# Interface edits in a helical minibinder against a hemerythrin-like protein

The target was a hemerythrin-like domain-containing protein from Actinomycetes, possibly a single domain of it. The binding site was a largely helical surface rich in aspartate and glutamate.

Target sequence: MSDFEITALVLAEHEVFRREFTALDDLPGEELAAAWEGLHAKLEVHAVAEEQLFYPLLAQEADGEQETAEGVHDHNEIRHAAAAVGEQQVGSDGWWEAVRNARQVNADHMAEEETDFFPPFKEAVDEEQREALGMQWLAFHDKHEEADGLSGDDAKVAEVVATEVPEGDPSL

Starting binder sequence: SQEEEDERIAEEMREEIRAKRAEKHALKRILHNNPDLDPETRAALEAELAEVMEDKRELLIEFRAFKRRVREKRRQ

Backbone model:
């Protein structure tokens, strides 16, 4: 049951990213491009899934609009860092520098979600609801496993937060 | 009024959070852009970053709690 609630699934995918970034260091050069392309695609699907299934509820239910704005900003920094990898010759010094940067930006974001965003989410969104979201998370990944170029940006998440302010008070 | 005071406090808390976020970003840029820092300097910056992130976490916890208290008052 708890292994299939949304925060457990997000964490499991964070561990996949940790392993896949590390695994790049051990690949022969001819495998690097395909491995990076696969990892990059997974990063994008992951970010969009969080923006659709996790962050709206963090903002709405956990009073986490500041956390949500920061998390989506981090997603856009990851997108920028990942795009910069594609501008470099695979396996070159510049490529590895860009990968190192993308790895660090993503790792920082993942740690912050796990440490700072999961607790208020779990407090506000009960296990049964998190399990229902987990099913939607899995369905989202099944639908988008080929990374169809989904886009998320700060304006999209800011719009969701603005329309979903949980009380009539304009305290935000 | 109470509502004006609550909004003033909320905006002040948002400003504090933004300031800590900016400090976090500045420290991360220094650490990311300077891989050759001597170990003592790197450790000091990492310690400062950890403190800034803890301060930011505490402010975010306080802000969420503040918003809940304002909401509870309105329900009365």
């Amino acid at each position: 049951m708890s292994d299939f609630e949304i925060t457990a699934l997000v964490l499991a995918e964070h561990e996949v990213f940790r392993r896949e970034f590390t695994a790049l260091d051990d690949l022969p050069g001819e495998e690097l491009a395909a491995a990076w392309e696969g990892l990059h695609a997974k990063l994008e699907v992951h970010a969009v899934a969080e923006e659709q299934l996790f962050y709206p509820l963090l903002a709405q239910e956990a009073d986490g609009e500041q956390e949500t704005a920061e998390g989506v900003h981090d997603h856009n920094e990851i997108r920028h860092a990942a795009a910069a990898v594609g501008e470099q010759q695979v396996g070159s010094d510049g490529w590895w520098e860009a990968v190192r940067n993308a790895r660090q930006v993503n790792a920082d974001h993942m740690a912050e979600e796990e440490t700072d965003f999961f607790p208020p989410f779990k407090e506000a969104v009960d296990e049964e609801q998190r399990e229902a979201l987990g099913m939607q998370w899995l369905a989202f990944h099944d639908k988008h496993e080929e990374a169809d170029g989904l886009s998320g940006d700060d304006a999209k998440v800011a719009e969701v937060v603005a329309t979903e302010v949980p009380e009539g008070d304009p305290s935000l | 009024s109470q509502e004006e005071e609550d909004e003033r406090i909320a905006e002040e808390m948002r400003e504090e959070i933004r300031a800590k976020r900016a400090e976090k970003h500045a420290l991360k840029r220094i650490l990311h852009n300077n891989p050759d820092l001597d170990p003592e300097t790197r450790a000091a910056l990492e310690a400062e970053l950890a403190e800034v992130m803890e301060d930011k976490r505490e402010l975010l916890i306080e802000f969420r709690a503040f918003k809940r208290r304002v909401r509870e008052k309105r329900r009365q």

The 76-residue binder faced the site with two helices. On the first, R21, K24 and K28 lay against the target patch formed by E70, D108 and E112. The second ran from target E112 and D116 past Q66 and E67 to the loop carrying D63. All structures and binding effects described here came from computation rather than experiment.

## 1. I17Q

When I17Q was introduced into the starting design, predicted binding was greatly weakened. The glutamine sat more closely against target Q66 than the isoleucine had. Although some contacts formed elsewhere, binder R21 lost its salt bridge to target E70, and binder K67 its hydrogen bond to the target D63 backbone. These indirect losses may explain the decline, and the edit was dropped.

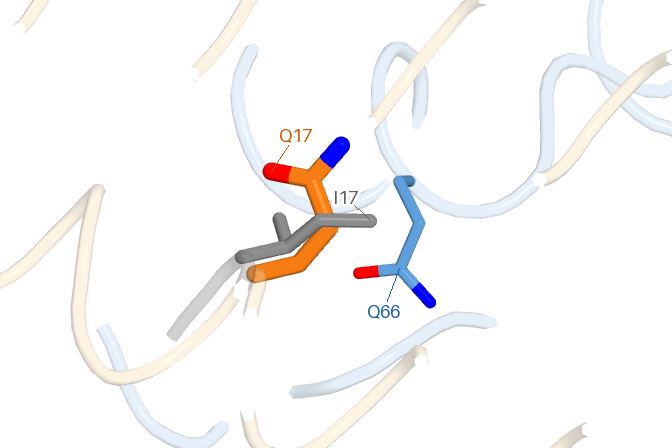
I17Q beside target Q66, with the old side chain gray, the new one orange and the target blue. Only one of the repeated predictions is pictured each time, with dashes for its possible hydrogen bonds; the text counts only contacts that most of the models share.

## 2. R21I, K24P and R57P

For R21I, K24P and R57P together, the prediction was far weaker binding than the starting design. The mutant could not be placed reliably on the target and was discarded. The original residues had formed salt bridges with target E70, E112 and D116. Proline also disrupts helical hydrogen bonding, so both lost charge and distorted helices were plausible causes.

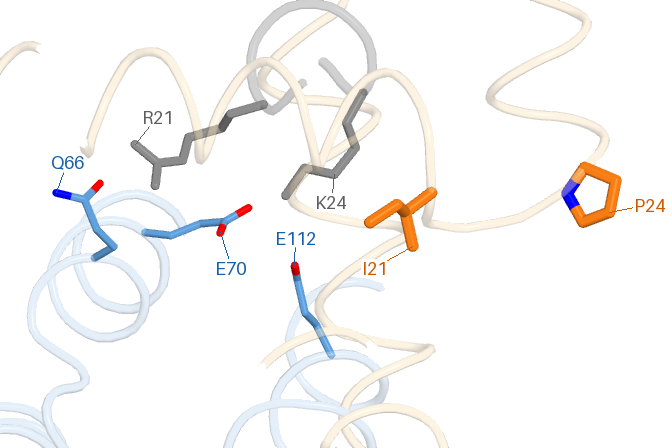
R21I and K24P laid onto the earlier pose, near target Q66, E70 and E112.

## 3. A10I, R14E and L60A

The combination of A10I, R14E and L60A was predicted to reduce affinity relative to the starting design. Binder positions 10 and 14 made little or no target contact before or after. Binder L60 had rested against target Q66 and E67, whereas alanine only grazed E67, and the binder shifted. Lost packing was a likely contributor, though not an isolated one, and none of the edits was kept.

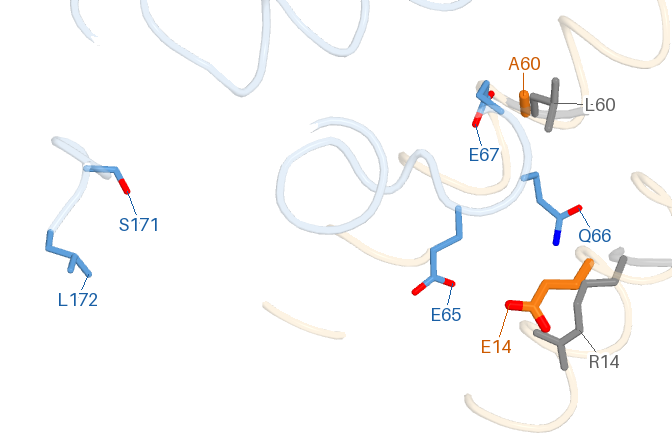
L60A and R14E near target E65, Q66 and E67.

## 4. H25Y, L60R and F63Y

The mutant carrying H25Y, L60R and F63Y was expected to bind about as well as the starting design. Binder Y25 gained a hydrogen bond to target D74, and binder R60 a salt bridge to target E70. However, Y63 gave up the phenylalanine's packing against target Q66, the pose moved, and binder R21 lost its polar links to target Q66 and E70. Gains and losses may have cancelled, and the starting design was retained.

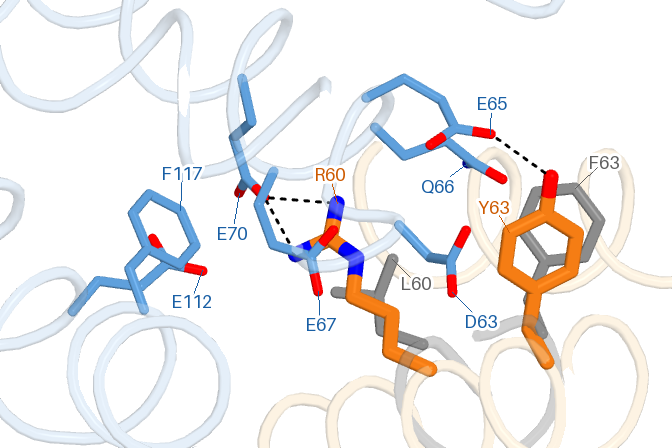
L60R and F63Y near target D63, E65, Q66, E67 and E70.

## 5. R21L

When R21L was introduced, modelled binding was essentially unchanged. Leucine still lay against target E70 but could form neither the arginine's salt bridge to it nor its hydrogen bond to target Q66. Those bonds appeared dispensable here, perhaps offset by new packing of binder R64 against target E67. The edit was not carried forward.

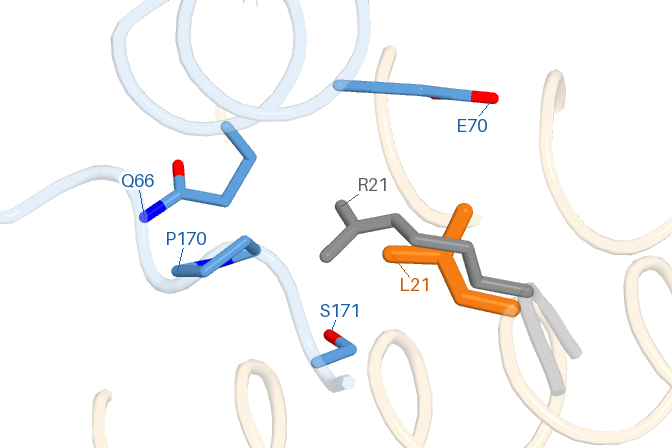
R21L beside target Q66 and E70.

## 6. I17F, L60Y and R64N

For I17F, L60Y and R64N, the computed result was a large loss of binding. No dependable pose emerged, and the edits were dropped. Binder R64 had paired with target E67 and leaned on D63 and P120, a role that short, neutral asparagine was unlikely to fill. The larger rings at binder positions 17 and 60, near target Q66, may also have interfered.

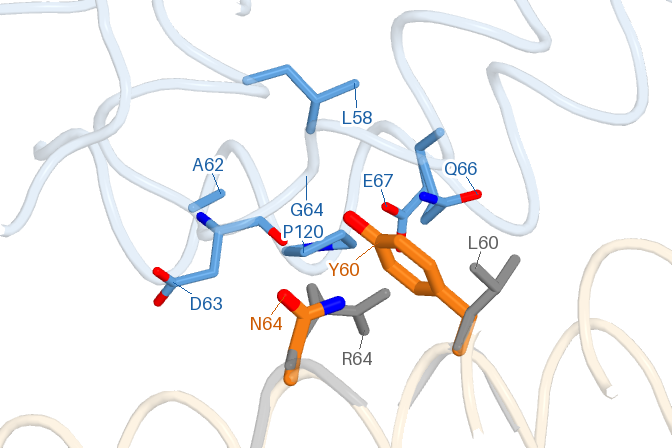
L60Y and R64N laid onto the earlier pose, near target D63, Q66, E67 and P120.

## 7. K24V, K67Y and V70E

Together, K24V, K67Y and V70E were predicted to reduce affinity sharply compared with the starting design. The mutant's placement was uncertain, and it was set aside. Binder K24 had bridged target E70 and E112, binder K67 had engaged target D63 and E65, and binder V70 had made no stable contact. Each edit made the binder less positive, which probably suited this acidic surface poorly.

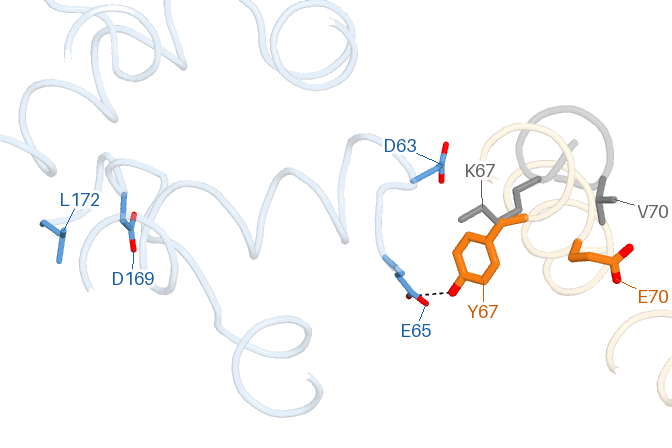
K67Y and V70E near target D63, E65, D169 and L172.

## 8. H32R

The H32R mutant was expected to bind better than the starting design. Histidine had only brushed target N101 and Q104. Arginine formed salt bridges with target E77 and D108 and lay along Q104 and V105, with a backbone hydrogen bond to target R100. Binder P35 also settled against R100. A long side chain with a positive tip apparently reached carboxylates that histidine could not, and this became the best design so far.

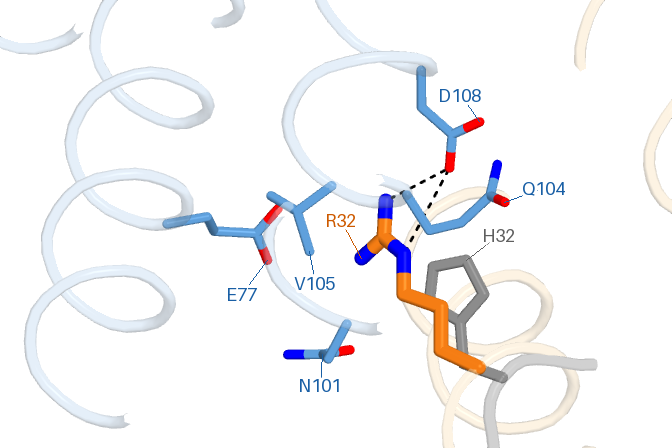
H32R among target E77, N101, Q104, V105 and D108.

## 9. K24R, R64Y and R74K

When K24R, R64Y and R74K were introduced into the best design so far, predicted binding fell steeply. No reliable complex was obtained, and the edits were discarded. K24R and R74K conserved charge, whereas R64Y removed the charge that had paired with target E67. This made R64Y the likeliest cause, although the mutant did not separate the effects.

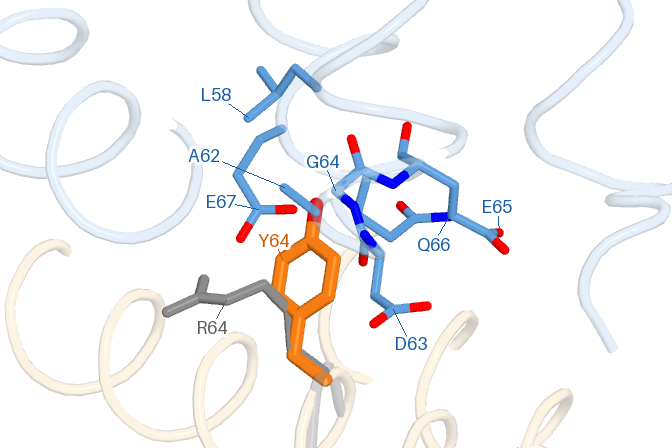
R64Y laid onto the earlier pose, near target D63, G64 and E67.

## 10. I17T, R32K and R64Q

For I17T, R32K and R64Q, the prediction was much weaker binding than the best design so far. The pose was unresolved, and the mutant was dropped. Glutamine could not replace the salt bridge from binder R64 to target E67, and lysine may not have spanned target E77 and D108 as arginine had. Threonine also offered less surface to target Q66. Any of these changes could have contributed.

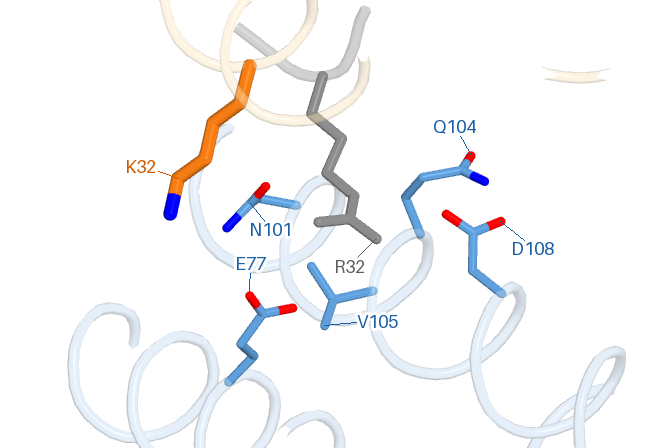
R32K near target E77, Q104, V105 and D108.

## 11. L60F

L60F, compared with the best design so far, was predicted to reduce affinity. Phenylalanine kept the leucine's contacts with target Q66 and E67 and extended to E70. However, the binder shifted, breaking the bonds from its R21, K24 and R32 to target Q66, E112 and E77, respectively. The ring seemed to gain local packing at the expense of polar contacts elsewhere, and leucine was retained.

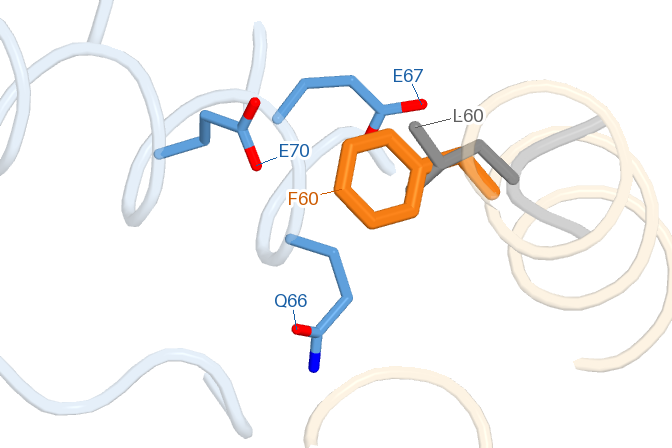
L60F beside target Q66, E67 and E70.

## 12. R14K, K28R and K56L

The mutant combining R14K, K28R and K56L was expected to bind better than the best design so far. In that design, binder K28 had simply rested against target D108, whereas arginine formed salt bridges with D108 and E112. Binder position 14 stayed peripheral. K56L gave up salt bridges to target E70 and E112, while binder H25 gained a hydrogen bond and packing with E70. K28R plausibly helped, but it was not tested alone. All three edits were carried forward.

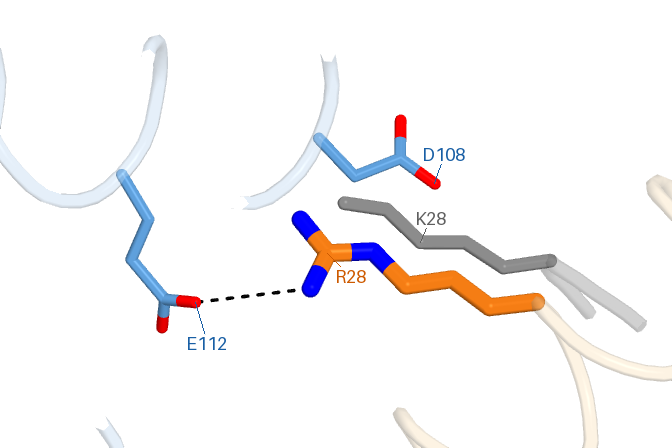
K28R beside target D108 and E112.

## 13. R64S

When R64S was introduced into the updated design, computed binding was severely weakened. Arginine had paired with target E67 and contacted D63 and P120, while the serine mutant had no trustworthy pose. This single edit showed the position's importance, probably because serine lacked both reach and charge. Arginine was kept.

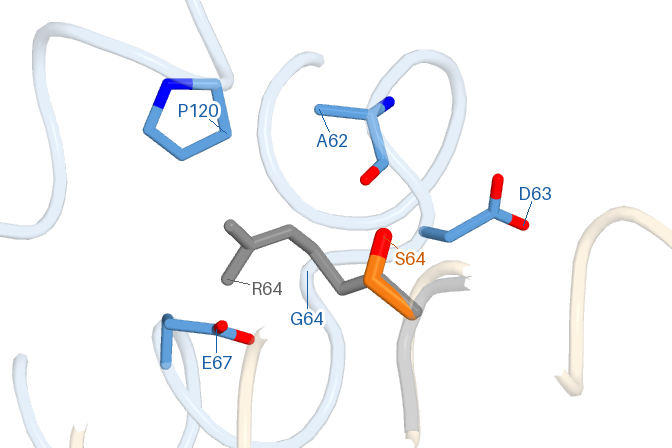
R64S laid onto the earlier pose, near target D63, E67 and P120.

## 14. K67E

For K67E, the modelled outcome was far weaker binding than the best design so far. The lysine had formed a salt bridge with target E65 and a hydrogen bond to the target D63 backbone. Glutamate could supply neither and was probably repelled by these acidic residues. The mutant could not be positioned with confidence and was discarded.

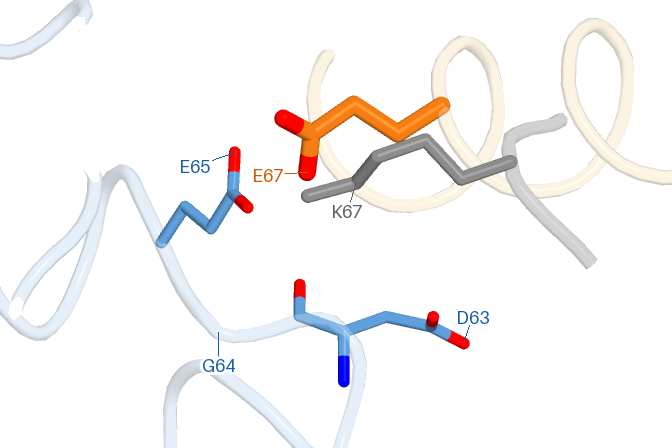
K67E near target D63, G64 and E65.

## 15. A26F

A26F was predicted to preserve the affinity of the best design so far. Neither alanine nor phenylalanine contacted the target consistently, so the added bulk apparently had little to act on. The edit was not adopted.

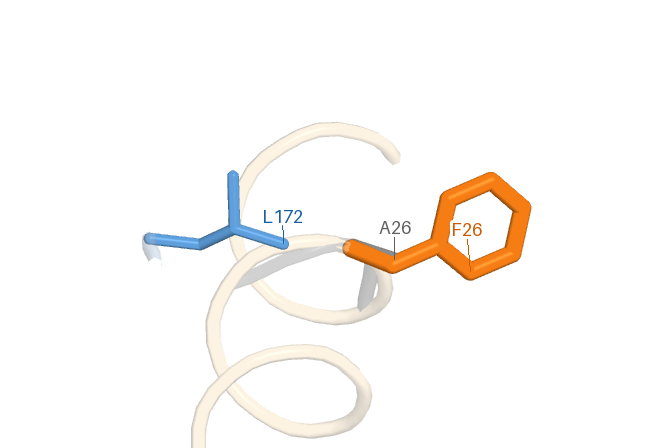
A26F shown with target L172.

## 16. R32F

The R32F mutant was expected to bind less well than the best design so far. Phenylalanine nestled against target A81, N101 and V105 but lost the salt bridges to E77 and D108. The pose shifted, and binder K24 and H25 changed partners. Nonpolar packing seemed an inadequate substitute for the arginine's charged contacts, and the edit was dropped.

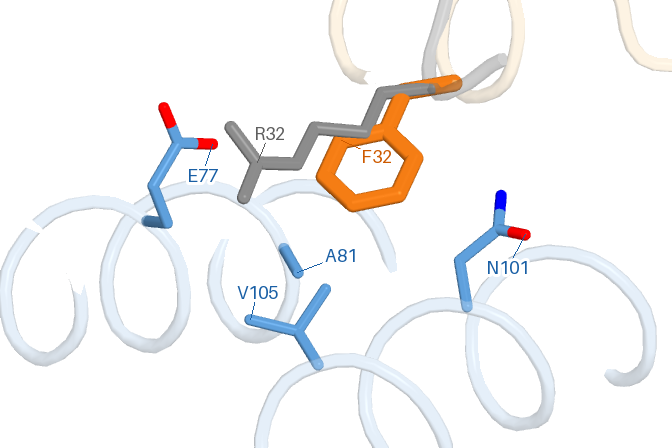
R32F with the old binder laid onto the new pose, near target E77, A81, N101 and V105.

## Final design and interface preferences

The overall best design was mutant 12, carrying R14K, K28R, H32R and K56L. It was predicted to bind far better than the starting design, and its interface was modelled with confidence.

Final binder sequence: SQEEEDERIAEEMKEEIRAKRAEKHALRRILRNNPDLDPETRAALEAELAEVMEDLRELLIEFRAFKRRVREKRRQ

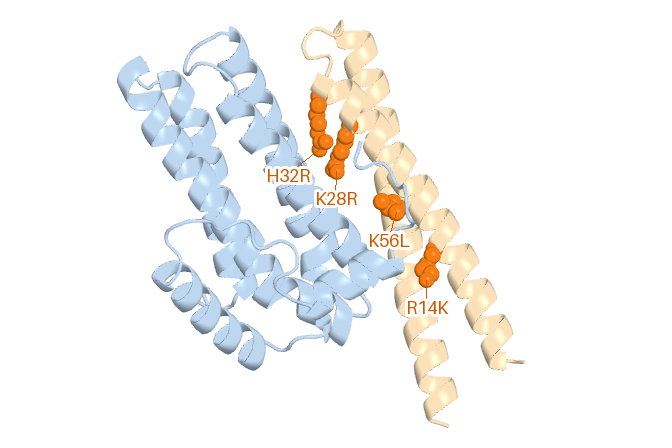
The final complex, with the target pale blue, the binder pale orange and the side chains that differ from the start as orange spheres.

The predictions favored long, positive side chains that reached the target's carboxylates. Single edits gave the clearest support to binder R32, between target E77 and D108, to binder R64, at target E67, and to binder K67, at target D63 and E65. Binder K24, R28, R57 and R71 also formed salt bridges, though their individual contributions were not isolated. Charge was not needed everywhere, since binder position 21 tolerated leucine, as did position 56 alongside other edits.

At binder position 60, the predictions favored keeping leucine against target Q66 and E67. Phenylalanine fared worse, and arginine was tolerated in combination but brought no net gain. Bulk away from the interface, at binder position 26, added nothing. The changes to avoid were removing or reversing the charge at binder positions 32, 64 and 67, placing glutamine at position 17 and, probably, putting proline within the helices.